# Antibody Fv variants against a Ferrovum histidine kinase domain protein

The target was a signal transduction histidine kinase dimerisation/phosphoacceptor domain-containing protein from Ferrovum.

Target sequence: MMPESQLTSSLDHELRTPLAAIQGFVALLQEGGGSASEEREYLLLIARSAQRLQTLLDQHRVFLRQIRTEVD

Starting Fv, numbered sequentially along each chain: VH: EVQLVQSGAEVKKPGSSVKVSCKASGGSLRFGAYSWVRQAPGQGLEWMGGIVLFFGTVNYAQKFQGRVTITADESTSTAYMELSSLRSEDTAVYYCARQAFSRSEEDIWGQGTLVTVSS VL: NFMLTQPHSVSESPGKTVTISCTRSSGSIGDFFVYWYQQRPGSAPTTVIYRDTNRSSGVPDRFSGSIDSSSNSASLTISGLKTEDEADYYCQSEEQLFTNPVFGGGTKLTVL

Predicted starting complex, target first:
């Protein structure tokens, strides 16, 4: 049975990928020099990564609620 | 136009290592996700691992964890894949491939590097 | 992890239309980008479709990609089949954006 600290560590690892994508594409936008089309593509990828973060958080919120219920 | 140019074919003995290079000619490694994909004779495509410099991430397929190392040298625009403890079943063509971040850039594949592991 | 399932082979006559399916075993197909690759014998793969539905440069518009959320699958459709379309076709999807891609088993297309 995995302890709660290891479960939250696993969630941390899953969240880091979409976060790295957001940070990377923001950095590309801040560098400038891209076409308007390229900048729009980077914004769309940021948006997709943000949605992925939301999905992961929603999935783990349900799981964490189940753990709290069992403890009580 | 960016091209991925790989190092030449290699013949290796079981138990040794191979390091295959992939140079992004006419471009930079920063603007895409770079993967290593192999294909054994008569078989399909098998992802081994990849590097995304701009994310600061390197990921490996579970099957190859512990045997594969992927690195990159931004100054030469070259990615590397090293596979250790070679076996005869590692005989394959090894490809590097880029998924571009922007639609204005192409998703491209290297020409492939044949690695033959013979006893 | 997840799997992508493709038919082993498909065949069709010149001028006709073929559809190659790619079914994702877990996670919603629409949440992750799908790519399609063409590989002719003795050659490296080339990208035909990227990010679900976009054709790579130089790919004829008779090639199209689609997503079907109800069957949790992606499809490559090739209309007006030509003998030069005879190749192996692979789908690919991912677990995260540009991270941990998984390839389908490949489909051999024969143009009779």

All structures and outcomes here were computed from models of the interface, and none was measured.

## VL Gln96Arg

VL Gln96Arg was a poorer predicted binder than the starting design and was dropped. The glutamine had rested against target Thr17 and Arg52, hydrogen bonding to Arg52 and the backbone of Glu14. With arginine, the binder could not be placed reliably. A longer, positive side chain beside target Arg52 may have brought repulsion or crowding.

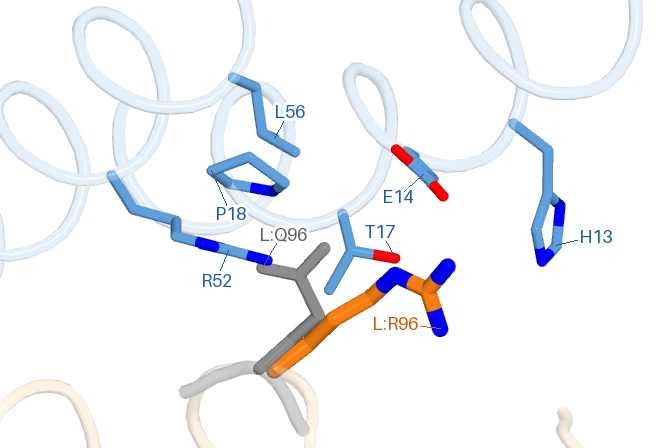
VL Gln96Arg, with the old side chain gray, the new one orange and target residues, including Glu14, Thr17 and Arg52, blue. Dashes in these pictures mark polar contacts in a single prediction; only those that persist from model to model count as bonds in the text.

## VL Phe98Tyr

VL Phe98Tyr was predicted to bind about as well as the start and was not kept. Phenylalanine had touched target Phe25 and Leu45, whereas tyrosine met only Phe25. VL Gln96 also lost its hydrogen bond to target Arg52, but neither loss showed in the outcome.

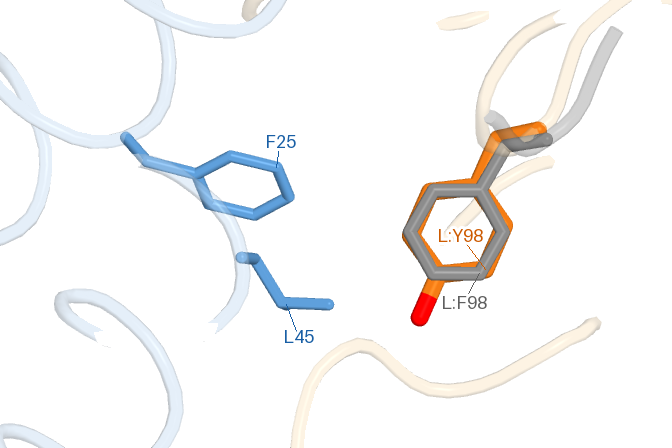
VL Phe98Tyr beside target Phe25 and Leu45.

## VL Thr99Ile

VL Thr99Ile came out level in the prediction, so threonine stayed. Both side chains lay against target Thr17, suggesting that this contact did not need a hydroxyl. Nearby, VL Leu97 lost touch with target Leu45.

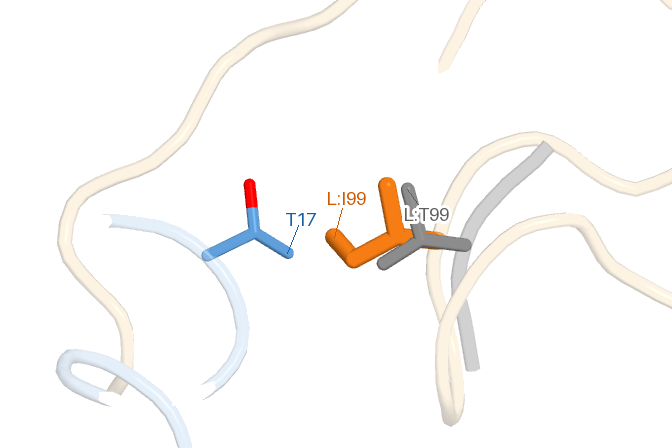
VL Thr99Ile next to target Thr17.

## VH Phe55Glu

The VH Phe55Glu variant was predicted to bind worse than the start and was set aside. The ring had covered target Ala20, Ala21 and Phe25, and its replacement left the modelled arrangement uncertain. That nonpolar patch probably offered a carboxylate nothing to make up for the water it would have to shed.

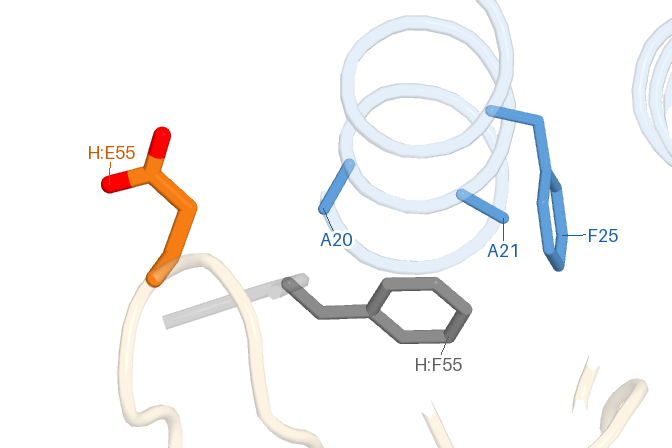
VH Phe55Glu laid onto the earlier design's pose, with target Ala20, Ala21 and Phe25.

## VL Gln96Asn

VL Gln96Asn was predicted to bind more tightly and became the best design so far. Asparagine, a methylene shorter, kept the contact with target Thr17 and the hydrogen bond to Arg52. It gave up packing on target Arg52 and the bond to the Glu14 backbone, while VH Arg103 lost its salt bridge to target Glu41. These losses did not explain the gain, though a shorter amide may have been easier to hold in position.

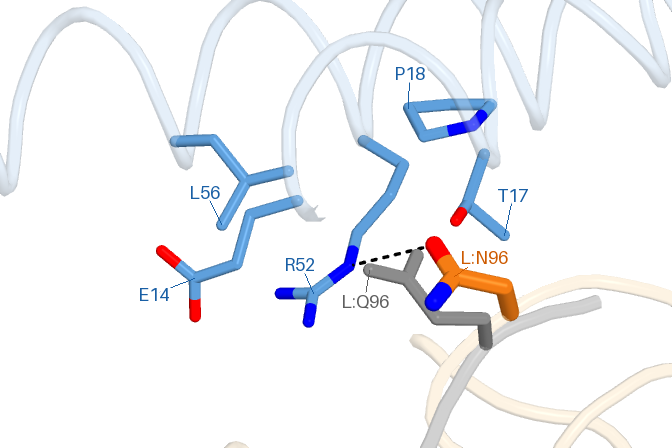
VL Gln96Asn among target Glu14, Thr17, Pro18 and Arg52.

## VL Glu95Asp

Added to the VL Asn96 design, VL Glu95Asp left predicted binding about the same and was not adopted. Both residues made a backbone hydrogen bond with target Arg52, which plausibly made side-chain length unimportant.

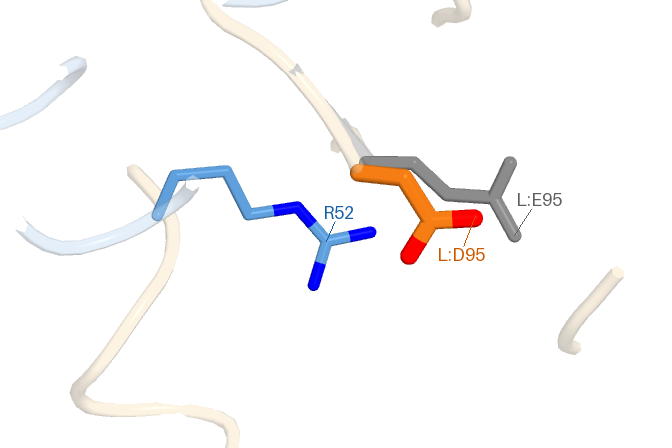
VL Glu95Asp near target Arg52.

## VL Asn96Asp

VL Asn96Asp was neither a better nor a poorer predicted binder, and asparagine remained. Aspartate still touched target Thr17 and turned the hydrogen bond with Arg52 into a salt bridge, while VL Arg51 gained contact with target Leu45. The cost of partly burying a charge may have offset the added attraction.

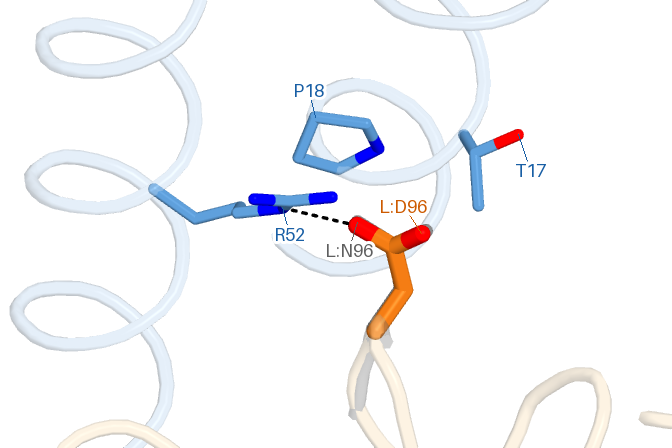
VL Asn96Asp with target Thr17, Pro18 and Arg52.

## VL Asn96Thr

VL Asn96Thr came out behind in the prediction and was discarded. Threonine preserved the contact with target Thr17 and the hydrogen bond to Arg52, and also reached Pro18. VH Arg103 regained its salt bridge to target Glu41, but packing was lost between VH Ser102 and target Glu38 and between VL Phe32 and target Arg52. Branching close to the backbone may have suited this site less than the shape shared by asparagine and aspartate.

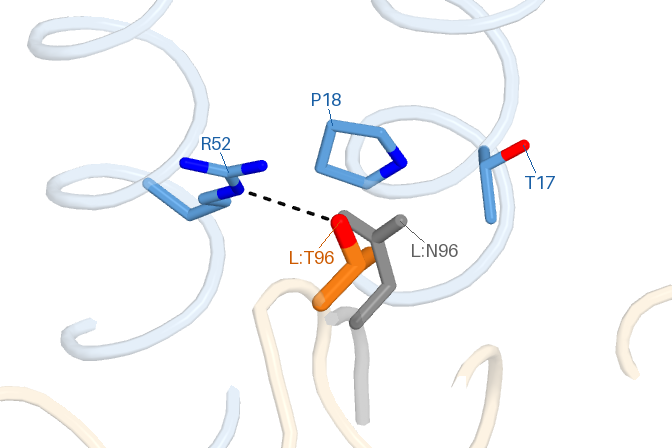
VL Asn96Thr alongside target Thr17, Pro18 and Arg52.

## VH Ser102Lys

With VH Ser102Lys, the Fv was predicted to bind more weakly, so serine was retained. Serine had sat against target Glu38 and hydrogen bonded to it, whereas lysine only grazed Glu38 and Tyr42. VH Phe101 lost contact with target Leu28, and VH Arg103 traded its backbone hydrogen bond with target Glu41 for a salt bridge. Despite the acidic surroundings, the long side chain seemed to unsettle the loop.

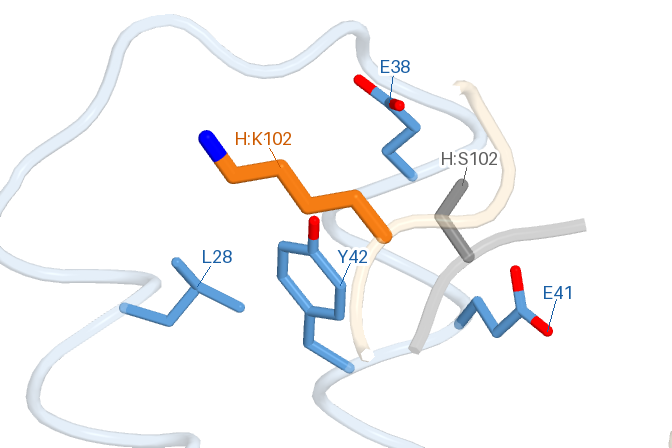
VH Ser102Lys among target Leu28, Glu38, Glu41 and Tyr42.

## VL Phe98Leu

VL Phe98Leu roughly matched the best design so far in the prediction and was not carried forward. The ring had rested on target Phe25, which leucine scarcely reached. However, VL Leu97 now met that residue, perhaps compensating. VL Arg51 gained contact with target Leu45 but lost its salt bridge to Glu41, and VH Ser102 stopped packing against target Glu38.

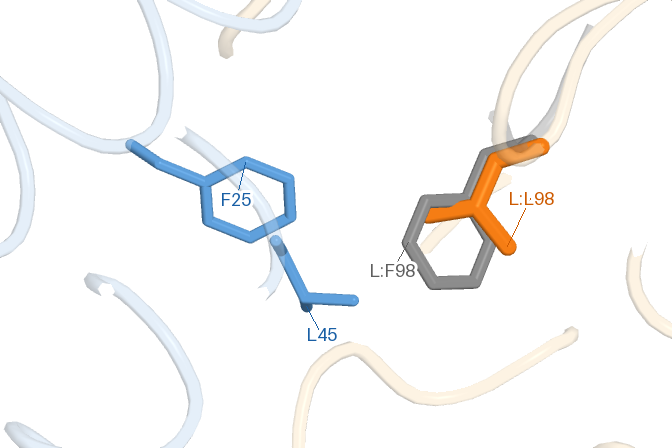
VL Phe98Leu beside target Phe25 and Leu45.

## VL Leu97Trp

VL Leu97Trp was a far poorer predicted binder and was rejected. Leucine had nestled against target Leu45 and Arg48. The variant gave no dependable model of the complex, so its contacts were unknown, but the bulky indole probably lacked room against this helix.

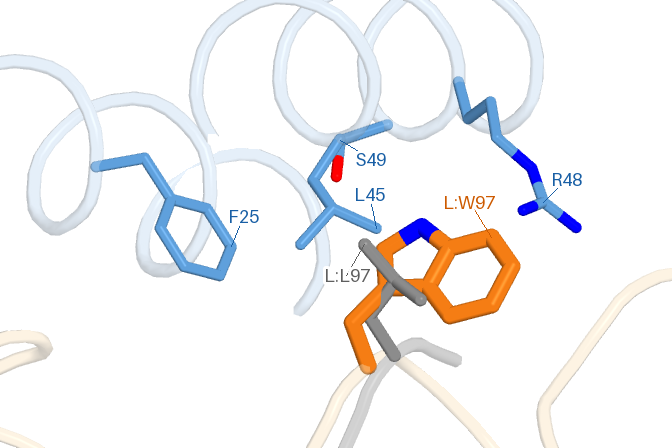
VL Leu97Trp with target Phe25, Leu45, Arg48 and Ser49.

## VH Arg30Gln

The VH Arg30Gln variant was predicted to bind worse, and arginine stayed. It had formed a salt bridge with target Glu31, while the shorter, neutral glutamine found no lasting contact. Target Glu41 also switched salt-bridge partners, from VL Arg51 to VH Arg103. Losing the charge pair with target Glu31 was the likeliest cause.

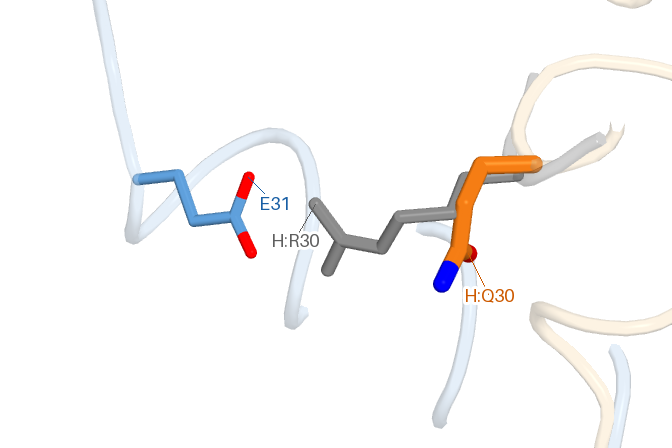
VH Arg30Gln near target Glu31.

## VH Phe31Lys

VH Phe31Lys came out ahead in the prediction and joined VL Asn96 in the best design so far. Both side chains leaned on target Leu28, and VH Ser102 lost its packing against target Glu38, so the contacts did not account for the improvement. Lysine may have supplied enough hydrocarbon while bringing positive charge near target Glu31, although it formed no salt bridge.

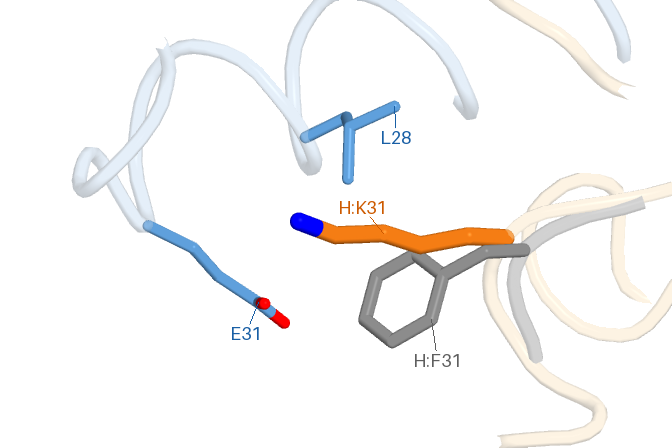
VH Phe31Lys next to target Leu28 and Glu31.

## VH Phe54Ile

Adding VH Phe54Ile gave a better predicted binder, which became the best design so far. Phenylalanine had spread over target Gly24, Ala27, Leu28 and Glu31. Isoleucine kept target Gly24 and Leu28 and reached Phe25 in place of the others. The compact, branched side chain may have settled more closely into the hollow left by the glycine.

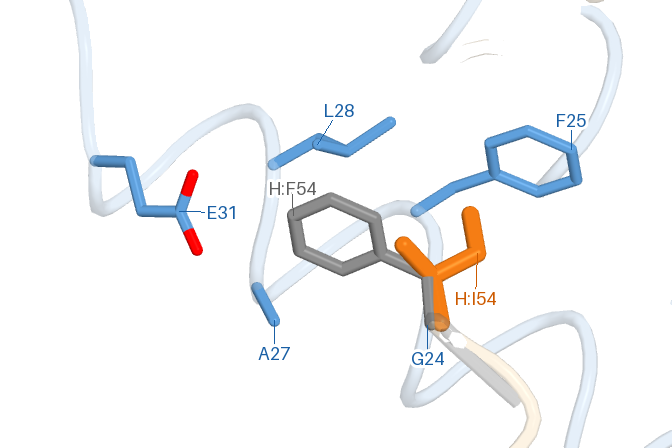
VH Phe54Ile among target Gly24, Phe25, Ala27, Leu28 and Glu31.

## VH Arg103Tyr

VH Arg103Tyr made no clear difference to predicted binding and was left out. Like arginine, tyrosine lay against target Glu41 and made a backbone hydrogen bond with it, suggesting that positive charge was dispensable here. VL Arg51 lost its salt bridge to the same glutamate without an evident net cost.

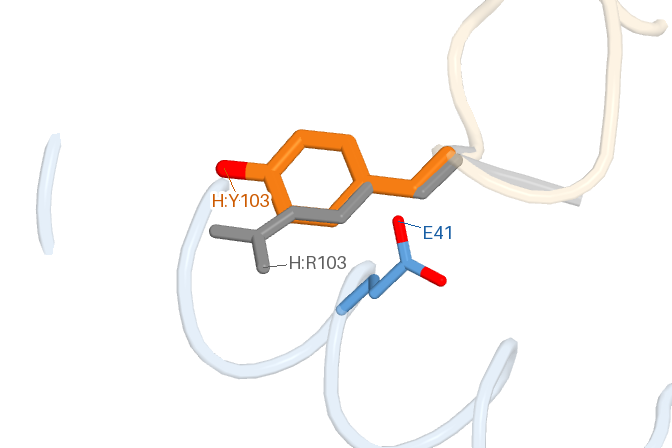
VH Arg103Tyr beside target Glu41.

## VL Leu97Phe

VL Leu97Phe was predicted to bind about as well as the best design so far, which stayed unchanged. Leucine had touched target Leu45 and Arg48, and phenylalanine kept only Arg48. VL Phe33 lost contact with target Arg48, and VL Glu95 lost its backbone hydrogen bond with target Arg52. The site apparently accommodated a phenyl ring more easily than the larger indole.

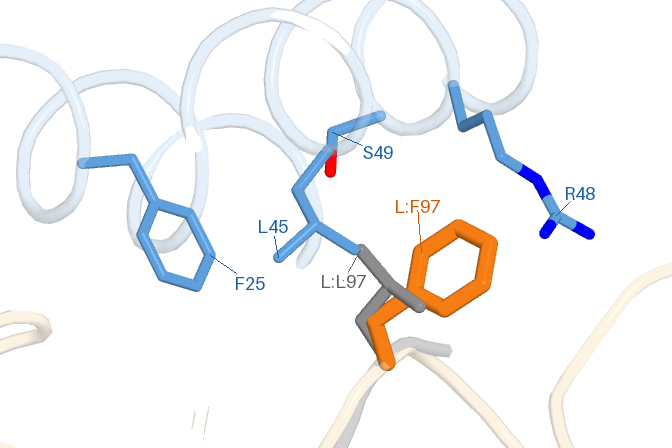
VL Leu97Phe with target Phe25, Leu45, Arg48 and Ser49.

## VH Phe31Lys, VH Phe54Ile and VL Gln96Asn together

The best design overall carried these three mutations. It was predicted to bind far better than the start, and its interface was modelled with confidence.

Final Fv: VH: EVQLVQSGAEVKKPGSSVKVSCKASGGSLRKGAYSWVRQAPGQGLEWMGGIVLIFGTVNYAQKFQGRVTITADESTSTAYMELSSLRSEDTAVYYCARQAFSRSEEDIWGQGTLVTVSS VL: NFMLTQPHSVSESPGKTVTISCTRSSGSIGDFFVYWYQQRPGSAPTTVIYRDTNRSSGVPDRFSGSIDSSSNSASLTISGLKTEDEADYYCQSEENLFTNPVFGGGTKLTVL

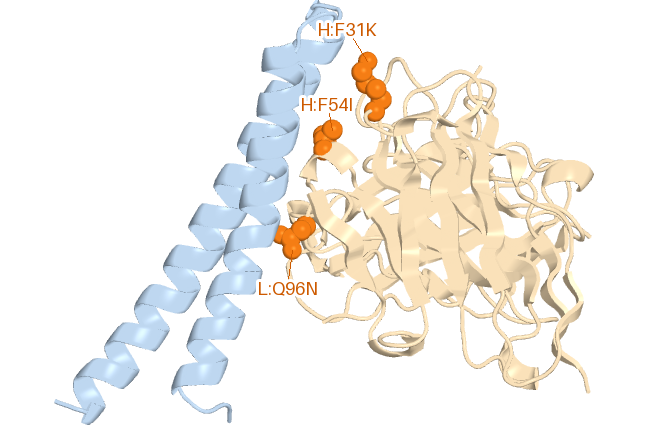
The whole final complex, with the target pale blue, the binder pale orange and the side chains that differ from the start as orange spheres.

The predictions favored a binder that covered the nonpolar face of the target's helices with hydrophobic side chains. VH Ile54, Phe55 and Phe101 lay over target Ala20, Ala21, Gly24, Phe25 and Leu28, while VL Phe33, Leu97 and Phe98 gathered around target Leu45. Larger was not necessarily better: isoleucine beat phenylalanine at VH 54, and leucine and phenylalanine fared alike at VL 97 and 98.

Around that patch, the models favored polar partners of suitable size. These were arginine at VH 30 for target Glu31, lysine over phenylalanine at VH 31, a small serine at VH 102 near target Glu38 and Glu41, and asparagine or aspartate at VL 96 for target Arg52. VL 95, VL 99 and VH 103 each tolerated the one substitution tried. The predictions argued against an acid at VH 55, tryptophan at VL 97, lysine at VH 102, arginine or threonine at VL 96, and giving up the salt bridge at VH 30.